Mutating a minibinder against an SsgA family regulator

The target was an SsgA family sporulation and cell division regulator from Streptomyces.

Target sequence: MPITLEQATGARLLTADEQELAVPATLRYTSADPQSVHFVFPPWISLDGEEVTWRFARVLLEQGMQTPAVLGNVHVRPYGPSRTVVELRAEEGVAAVTFATSVLRRFLVSSLRVGD

Starting binder sequence: NELFKRAERLLKALKGGVYSPLFPLIIYAMRQELAKLAKEDPEEYEEAKELFIEVYEEYRDVYRRRRRRRRRRR

Here is the predicted structure of the unmutated complex.
């Protein structure tokens, strides 16, 4: 039976003018998908009434918290002394969300107890 | 100006039936930027508002098509 870890956190969405919007997020990890992390945003952010999920490699998050890392269209890098930014890029635009690095670290440590 | 460029790119993609999980967050950010523009430059706001309404309506149409497909597969 798969085990799922979830951790709620406050994130900040970066706008084009370098402003920040508070956005709640859930960090999710499941033993059924052990190589990935899921960053989940609430249904009221979207118009379709469903959660918005960013799924990407766990190791990308781990590496990006230390030094800029890229895999596919996902970019992860340190953002100031205490935050980490995760960015999805496409030709249609860029969405960049920052998280407290300490929260991401605790989440990843907890995920090791679930996945491995 | 940057808001207009982003809205036009999104509208083109949405009219083509393209969806991506980054779109909802971009649209959310654009709503907040539009609200700020309404206070700072009402004339530019009125022009941008019409384009954003188109983006919003196309996004809902793409969502409704995706939702109907998922329900029929169940």
């Amino acid at each position: 039976m798969p085990i799922t870890l979830e951790q709620a956190t406050g994130a900040r969405l970066l706008t084009a003018d370098e402003q920040e919007l508070a956005v709640p997020a859930t960090l999710r990890y499941t033993s059924a998908d052990p190589q990935s992390v899921h960053f989940v945003f609430p249904p009221w952010i979207s118009l379709d009434g469903e959660e918005v999920t960013w799924r990407f490699a766990r190791v990308l998050l781990e590496q990006g918290m230390q030094t800029p890392a890229v895999l596919g269209n996902v970019h992860v890098r340190p953002y100031g002394p205490s935050r980490t930014v995760v960015e999805l890029r496409a030709e249609e635009g860029v969405a960049a969300v920052t998280f407290a690095t300490s929260v991401l670290r605790r989440f990843l440590v907890s995920s090791l107890r679930v996945g491995d | 100006n940057e808001l207009f460029k982003r809205a036009e790119r999104l509208l083109k993609a949405l009219k083509g039936g393209v969806y991506s999980p980054l779109f909802p967050l971009i649209i959310y950010a654009m709503r907040q930027e539009l609200a700020k523009l309404a206070k700072e430059d009402p004339e530019e706001y009125e022009e941008a508002k019409e384009l954003f309404i188109e983006v919003y309506e196309e996004y809902r149409d793409v969502y409704r098509r995706r939702r109907r497909r998922r329900r029929r597969r169940r």

Nothing was measured in the laboratory: every structure and outcome was a computed prediction.

In the first trial, mutating the binder's arginine 66 to glutamine left its predicted affinity essentially unchanged. Neither side chain, on helix 3, made a steady contact with the target, so the positive charge appeared dispensable there.

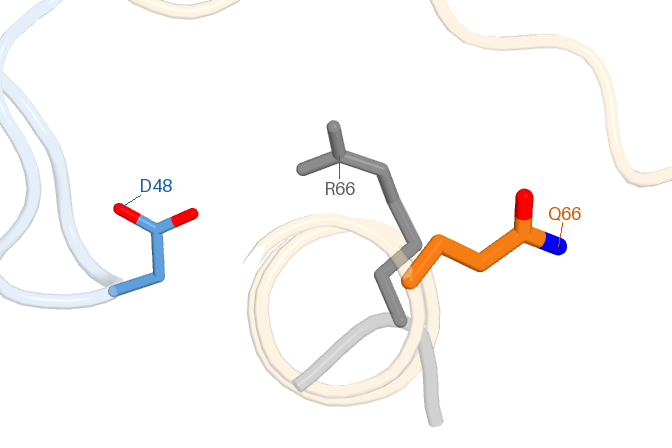
Arginine 66 to glutamine, with the old side chain in gray, the new one in orange and the target's Asp48 in blue. Each close-up shows one of several predicted models, with close polar atoms joined by dashes; the discussion ignores those that don't recur across predictions.

Changing the same arginine 66 to glycine did essentially nothing to predicted binding. Glycine likewise made no steady contact, which suggested that the interface did not need a side chain at this position. The starting design remained the running best.

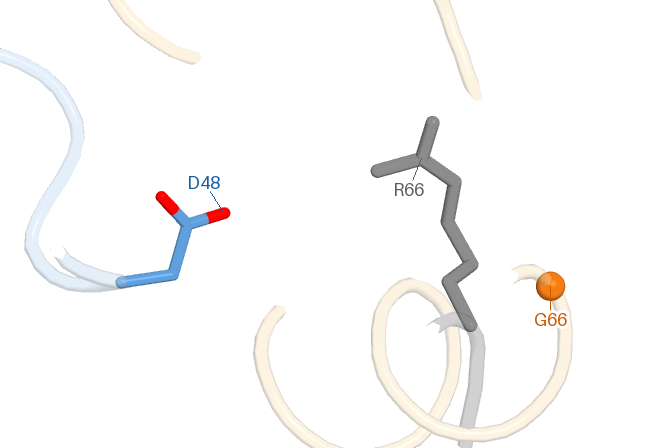
Arginine 66 to glycine, shown with the target's Asp48.

For the binder carrying alanine 13 to arginine and leucine 22 to phenylalanine, predicted association was strongly disfavored relative to the running best. Ala13, on helix 1, had rested against the target's Glu92, and Leu22, on helix 2, against its Leu88 and Arg89. The variant could not be placed reliably on the target. Both mutations added bulk, so crowding was plausible, but this trial could not assign the loss to either.

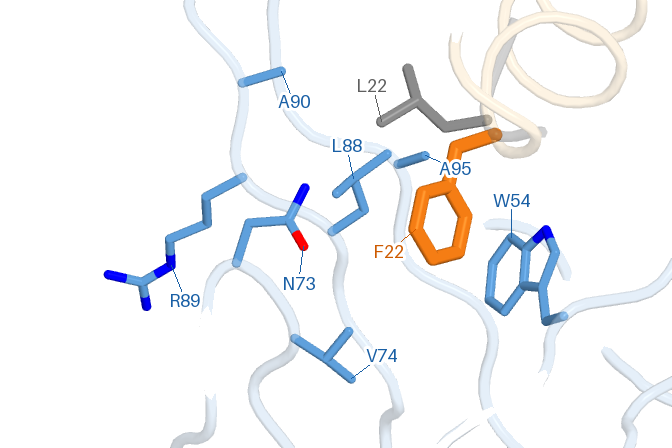
Leucine 22 to phenylalanine, shown with target residues including Trp54, Leu88 and Arg89.

Mutating arginine 9 to asparagine left the binder's predicted affinity about where it was. On helix 1, Arg9 had only grazed the target's Glu91 and Glu92, and the shorter, neutral asparagine still grazed Glu92. So marginal a contact probably offered little to lose.

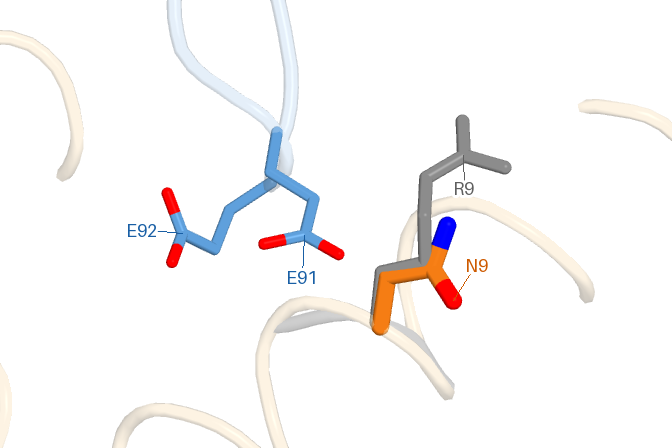
Arginine 9 to asparagine, shown with the target's Glu91 and Glu92.

Changing isoleucine 26 to leucine improved predicted binding. Ile26, on helix 2, had packed against the target's Gly93, Val94 and Ala95, whereas leucine only brushed these residues and Glu92. The lighter contacts did not explain the gain, although leucine, which branches farther from the backbone, generally suits a helix better. This variant became the running best.

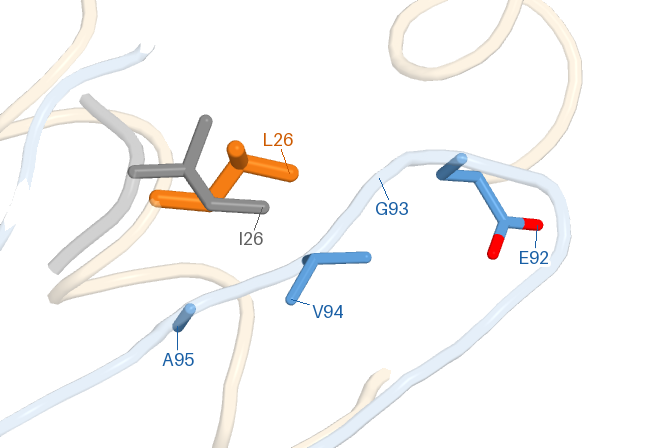
Isoleucine 26 to leucine, shown with the target's Glu92, Gly93, Val94 and Ala95.

With alanine 13 to arginine alone, the binder's predicted association was disfavored relative to the running best. Arginine kept alanine's packing against the target's Glu92 and added a salt bridge to it. An exposed ion pair may have repaid too little of the cost of fitting in a long side chain. The loss was smaller than in the earlier double mutant, hinting that Phe22 had contributed there, though the two backgrounds differed at position 26.

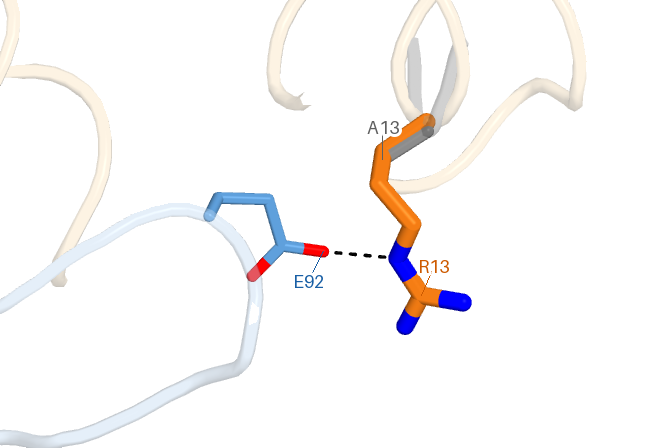
Alanine 13 to arginine, shown with the target's Glu92.

Introducing tyrosine 63 to glutamate made no appreciable difference to predicted affinity. Tyr63, on helix 3, had lain against the target's Asp48 and Glu50. Glutamate retained only the Asp48 contact and brought like charges together, while the binder's Tyr59 lost a hydrogen bond to Asp48. That these changes were tolerated suggested that the aromatic ring was not essential.

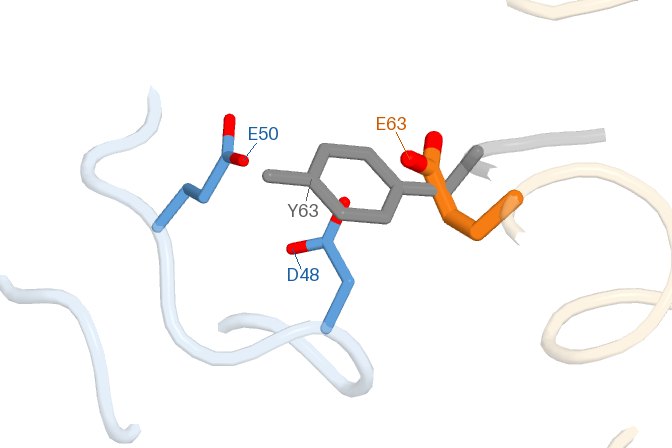
Tyrosine 63 to glutamate, shown with the target's Asp48 and Glu50.

Combining glycine 16 to lysine with tyrosine 63 to isoleucine improved predicted binding. Position 16, on helix 1, had no steady target contact before or after, though replacing glycine may have steadied the helix. Ile63 packed against the target's Asp48 but no longer reached Glu50. The binder's Tyr59 traded its hydrogen bond to Asp48 for one to the backbone of the target's Ser46, and Arg67 gained one to the Asp48 backbone. On helix 2, Pro24 moved its contact from the target's Ser46 to Ile45, and Leu25 lost the target's Val52. Neither mutation could be credited alone, and both were carried into the new running best.

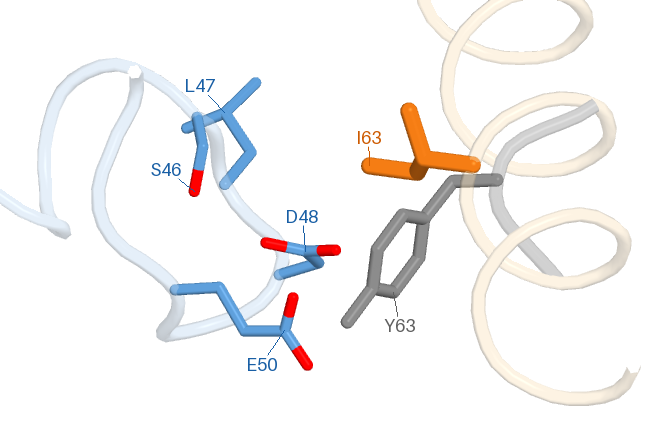
Tyrosine 63 to isoleucine, shown with the target's Ser46, Leu47, Asp48 and Glu50.

For the binder carrying leucine 22 to alanine, predicted association was on par with the running best. Alanine kept the contact with the target's Leu88 but gave up Arg89. Among several small rearrangements, the binder's neighboring Pro21 also came against Leu88, perhaps compensating for the smaller side chain. Leucine was retained.

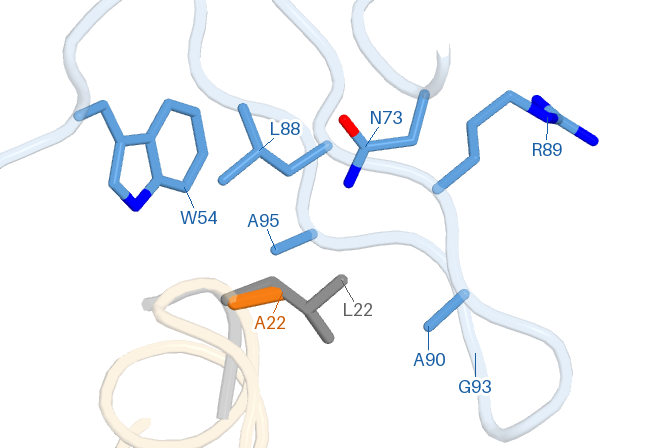
Leucine 22 to alanine, shown with target residues including Leu88, Arg89 and Ala90.

Mutating phenylalanine 23 to arginine decreased the binder's predicted affinity. Phe23, on helix 2, had packed against the target's Glu92. Arginine did so too and formed a salt bridge, and the binder's Lys16 gained another with the target's Glu91. However, several packing contacts shifted, with the binder's Pro24 and Tyr28 losing the target's Ile45 and Leu13, respectively. As at position 13, pairing a charge with Glu92 seemed a poor exchange for a nonpolar side chain.

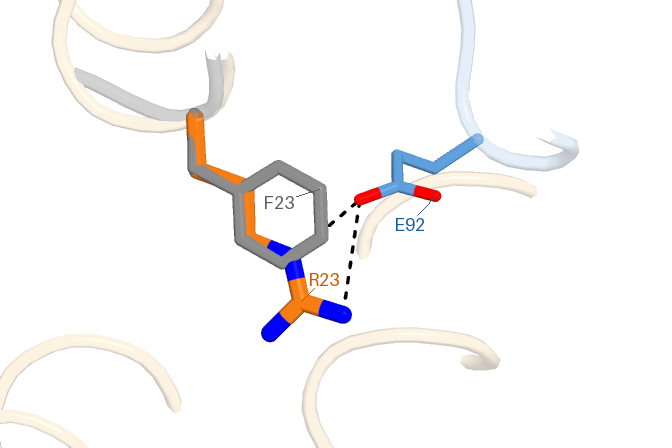
Phenylalanine 23 to arginine, shown with the target's Glu92.

Changing arginine 9 to tyrosine reduced predicted binding. Both side chains made only glancing contact with the target's Glu91 and Glu92. Elsewhere, the binder's Pro24 lost its packing on the target's Ile45, and Tyr59 its hydrogen bond to the Ser46 backbone, but the tolerated Ala22 variant had lost these too. Since neutral asparagine had been accepted at position 9, the bulky ring was a likelier cause than the missing charge.

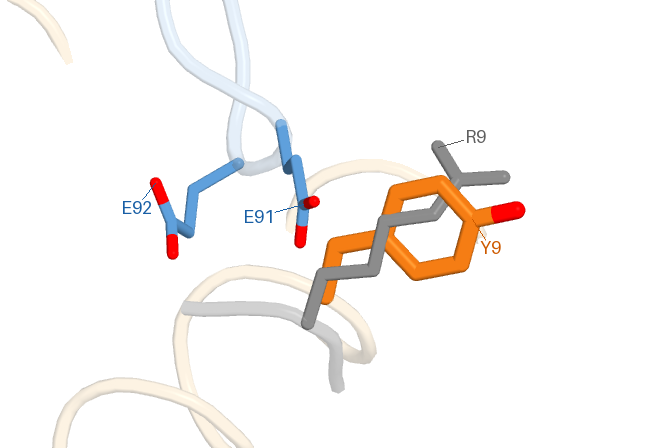
Arginine 9 to tyrosine, shown with the target's Glu91 and Glu92.

With leucine 25 to lysine, predicted association was strongly disfavored relative to the running best. Leu25 had reached from helix 2 into a hydrophobic pocket formed by the target's Leu13, Phe41, Ile45 and Trp54. No dependable bound arrangement emerged for the variant. Burying a charged amine among those residues would strip it of water without supplying a counter-charge, which probably explained the loss.

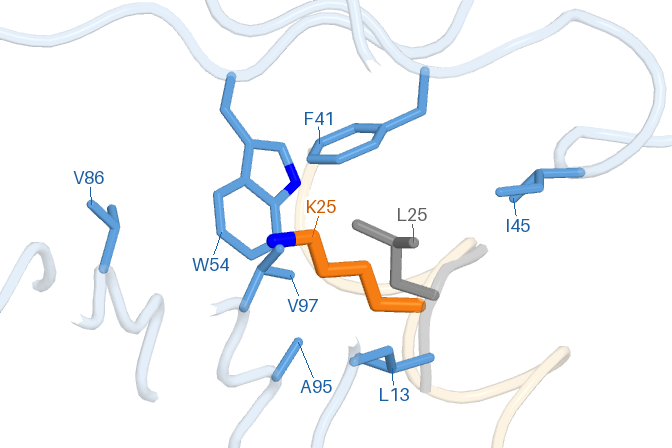
Leucine 25 to lysine, laid onto the earlier design's pose, with target residues including Leu13, Phe41, Ile45 and Trp54.

Introducing lysine 36 to asparagine left the binder's predicted affinity essentially unchanged. On helix 2, a salt bridge to the target's Asp17 gave way to a hydrogen bond with the same residue. A neutral polar partner apparently served about as well as a charged one.

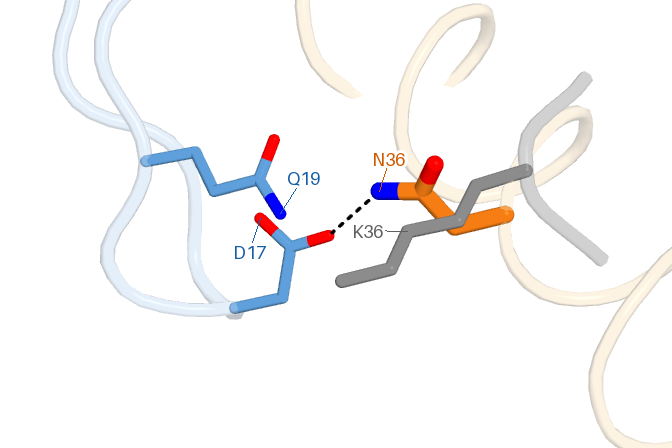
Lysine 36 to asparagine, shown with the target's Asp17 and Gln19.

Changing alanine 29 to glycine improved predicted binding. Both residues, on helix 2, only skimmed the target's Leu13, Thr15 and Leu21, but the binder's Glu33 gained packing against the target's Asp17. Glycine usually destabilizes a helix, yet removing the methyl group may have let this one settle closer to the target. The contacts gave only weak support for that explanation. The variant became the running best.

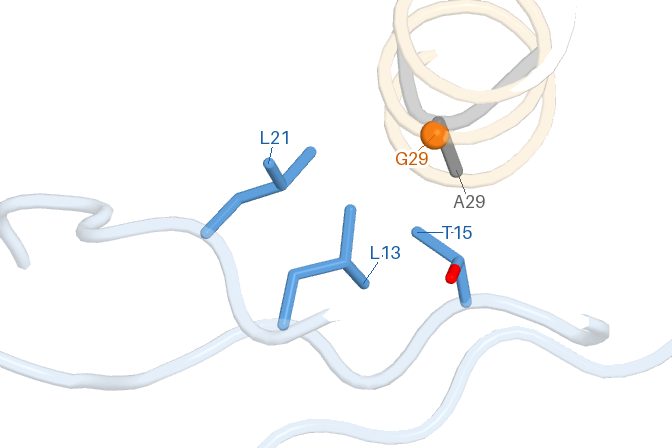
Alanine 29 to glycine, shown with the target's Leu13, Thr15 and Leu21.

For the binder carrying leucine 25 to isoleucine and tyrosine 28 to arginine, predicted association was strongly disfavored. Ile25 kept the target's Leu13 and Trp54 and gained Ala95, but lost Phe41 and Ile45. Tyr28, also on helix 2, had covered the target's Leu13, Leu21, Val23, Trp44 and Ile45. Arginine packed only on Ile45, while hydrogen bonding to the backbone of Trp44 and Ile45. The binder shifted on the target, and its Gln32 lost contact with the target's Leu21. Polar bonds apparently could not replace the broad hydrophobic contact, though the two mutations' effects could not be separated.

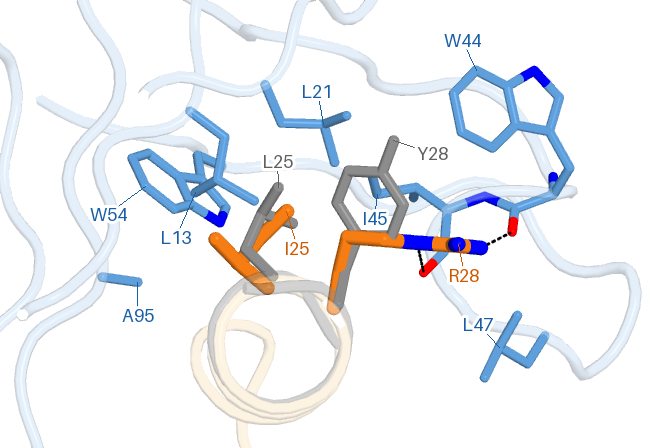
Leucine 25 to isoleucine and tyrosine 28 to arginine, shown with target residues including Leu13, Leu21, Trp44, Ile45 and Trp54.

Mutating glutamate 33 to aspartate decreased the binder's predicted affinity. From helix 2, Glu33 had packed against the target's Thr15, Ala16 and Asp17, despite sharing Asp17's charge. Aspartate, one methylene shorter, made only faint contact with Thr15 and Ala16. Reach seemed to matter more than relief of the repulsion, and new packing of the binder's Leu26 on the target's Val94 and Ala95 did not compensate.

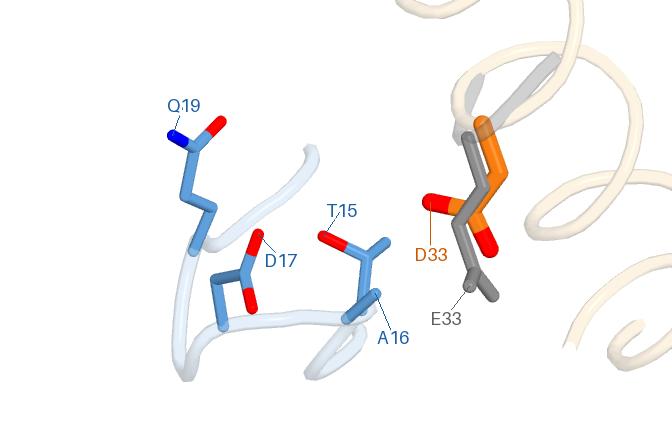
Glutamate 33 to aspartate, shown with the target's Thr15, Ala16, Asp17 and Gln19.

Combining leucine 10 to arginine with lysine 36 to arginine greatly reduced predicted binding. Leu10, on helix 1, had packed against the target's Glu92, and arginine kept that contact while adding a hydrogen bond to its backbone. Lys36, by now only brushing the target's Asp17 and Gln19, gave way to an arginine that formed a salt bridge with the first and packed on the second. Other contacts appeared as well, although the binder's Tyr28 lost the target's Leu13. These changes did not account for so large a loss. Replacing a hydrophobic leucine might have disturbed the binder's own packing, but neither mutation was tested alone.

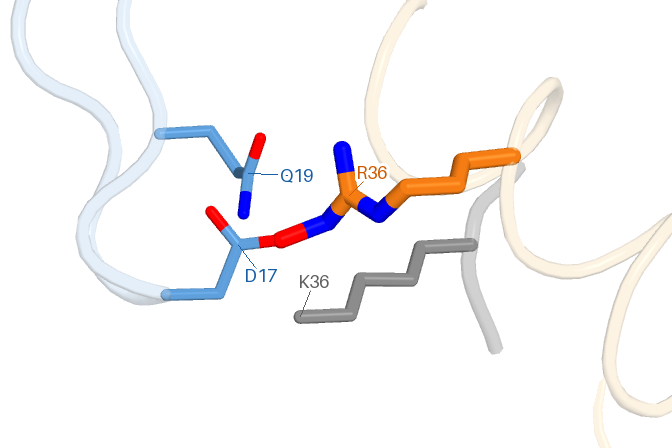
Lysine 36 to arginine, shown with the target's Asp17 and Gln19.

The best design overall carried glycine 16 to lysine, isoleucine 26 to leucine, alanine 29 to glycine and tyrosine 63 to isoleucine. It was predicted to bind far better than the starting design, with a confidently modelled interface.

Final binder sequence: NELFKRAERLLKALKKGVYSPLFPLLIYGMRQELAKLAKEDPEEYEEAKELFIEVYEEYRDVIRRRRRRRRRRR

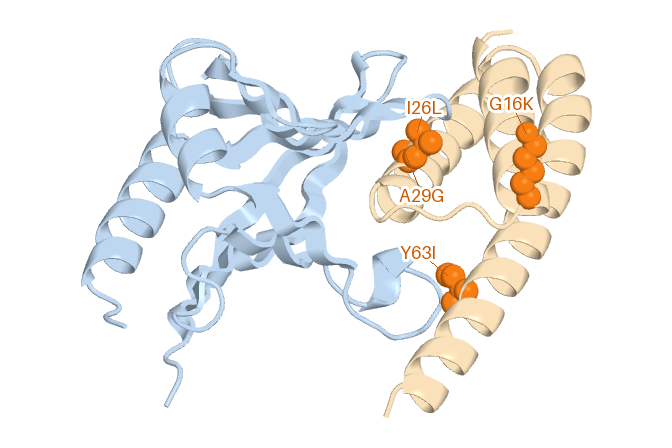
The final complex, with the target in pale blue, the binder in pale orange and the side chains that differ from the start as orange spheres.

The predictions favored an interface built on helix 2 of the binder, with Leu25 in the pocket formed by the target's Leu13, Phe41, Ile45 and Trp54, and Tyr28 across the adjoining hydrophobic surface. Around them, they favored leucine at binder position 26, glycine at 29 and the reach of glutamate at 33. In the final model, the binder's Pro21 also made a backbone hydrogen bond to the target's Trp54, and its Tyr56 and Tyr59 lay against the target's Leu47, though none of these was mutated. Lys16 and Ile63 were favored as a pair.

Beside the target's Glu92, the predictions preferred the binder's nonpolar Ala13 and Phe23 to arginine, and Leu10 was safest left in place. Binder position 66 tolerated glutamine or glycine, 22 tolerated alanine, and 9 and 36 tolerated asparagine. The changes to avoid were a charge in the hydrophobic pocket, loss of packing at positions 25 and 28 together, a shorter acid at 33, tyrosine at 9, and salt bridges gained at the expense of nonpolar side chains.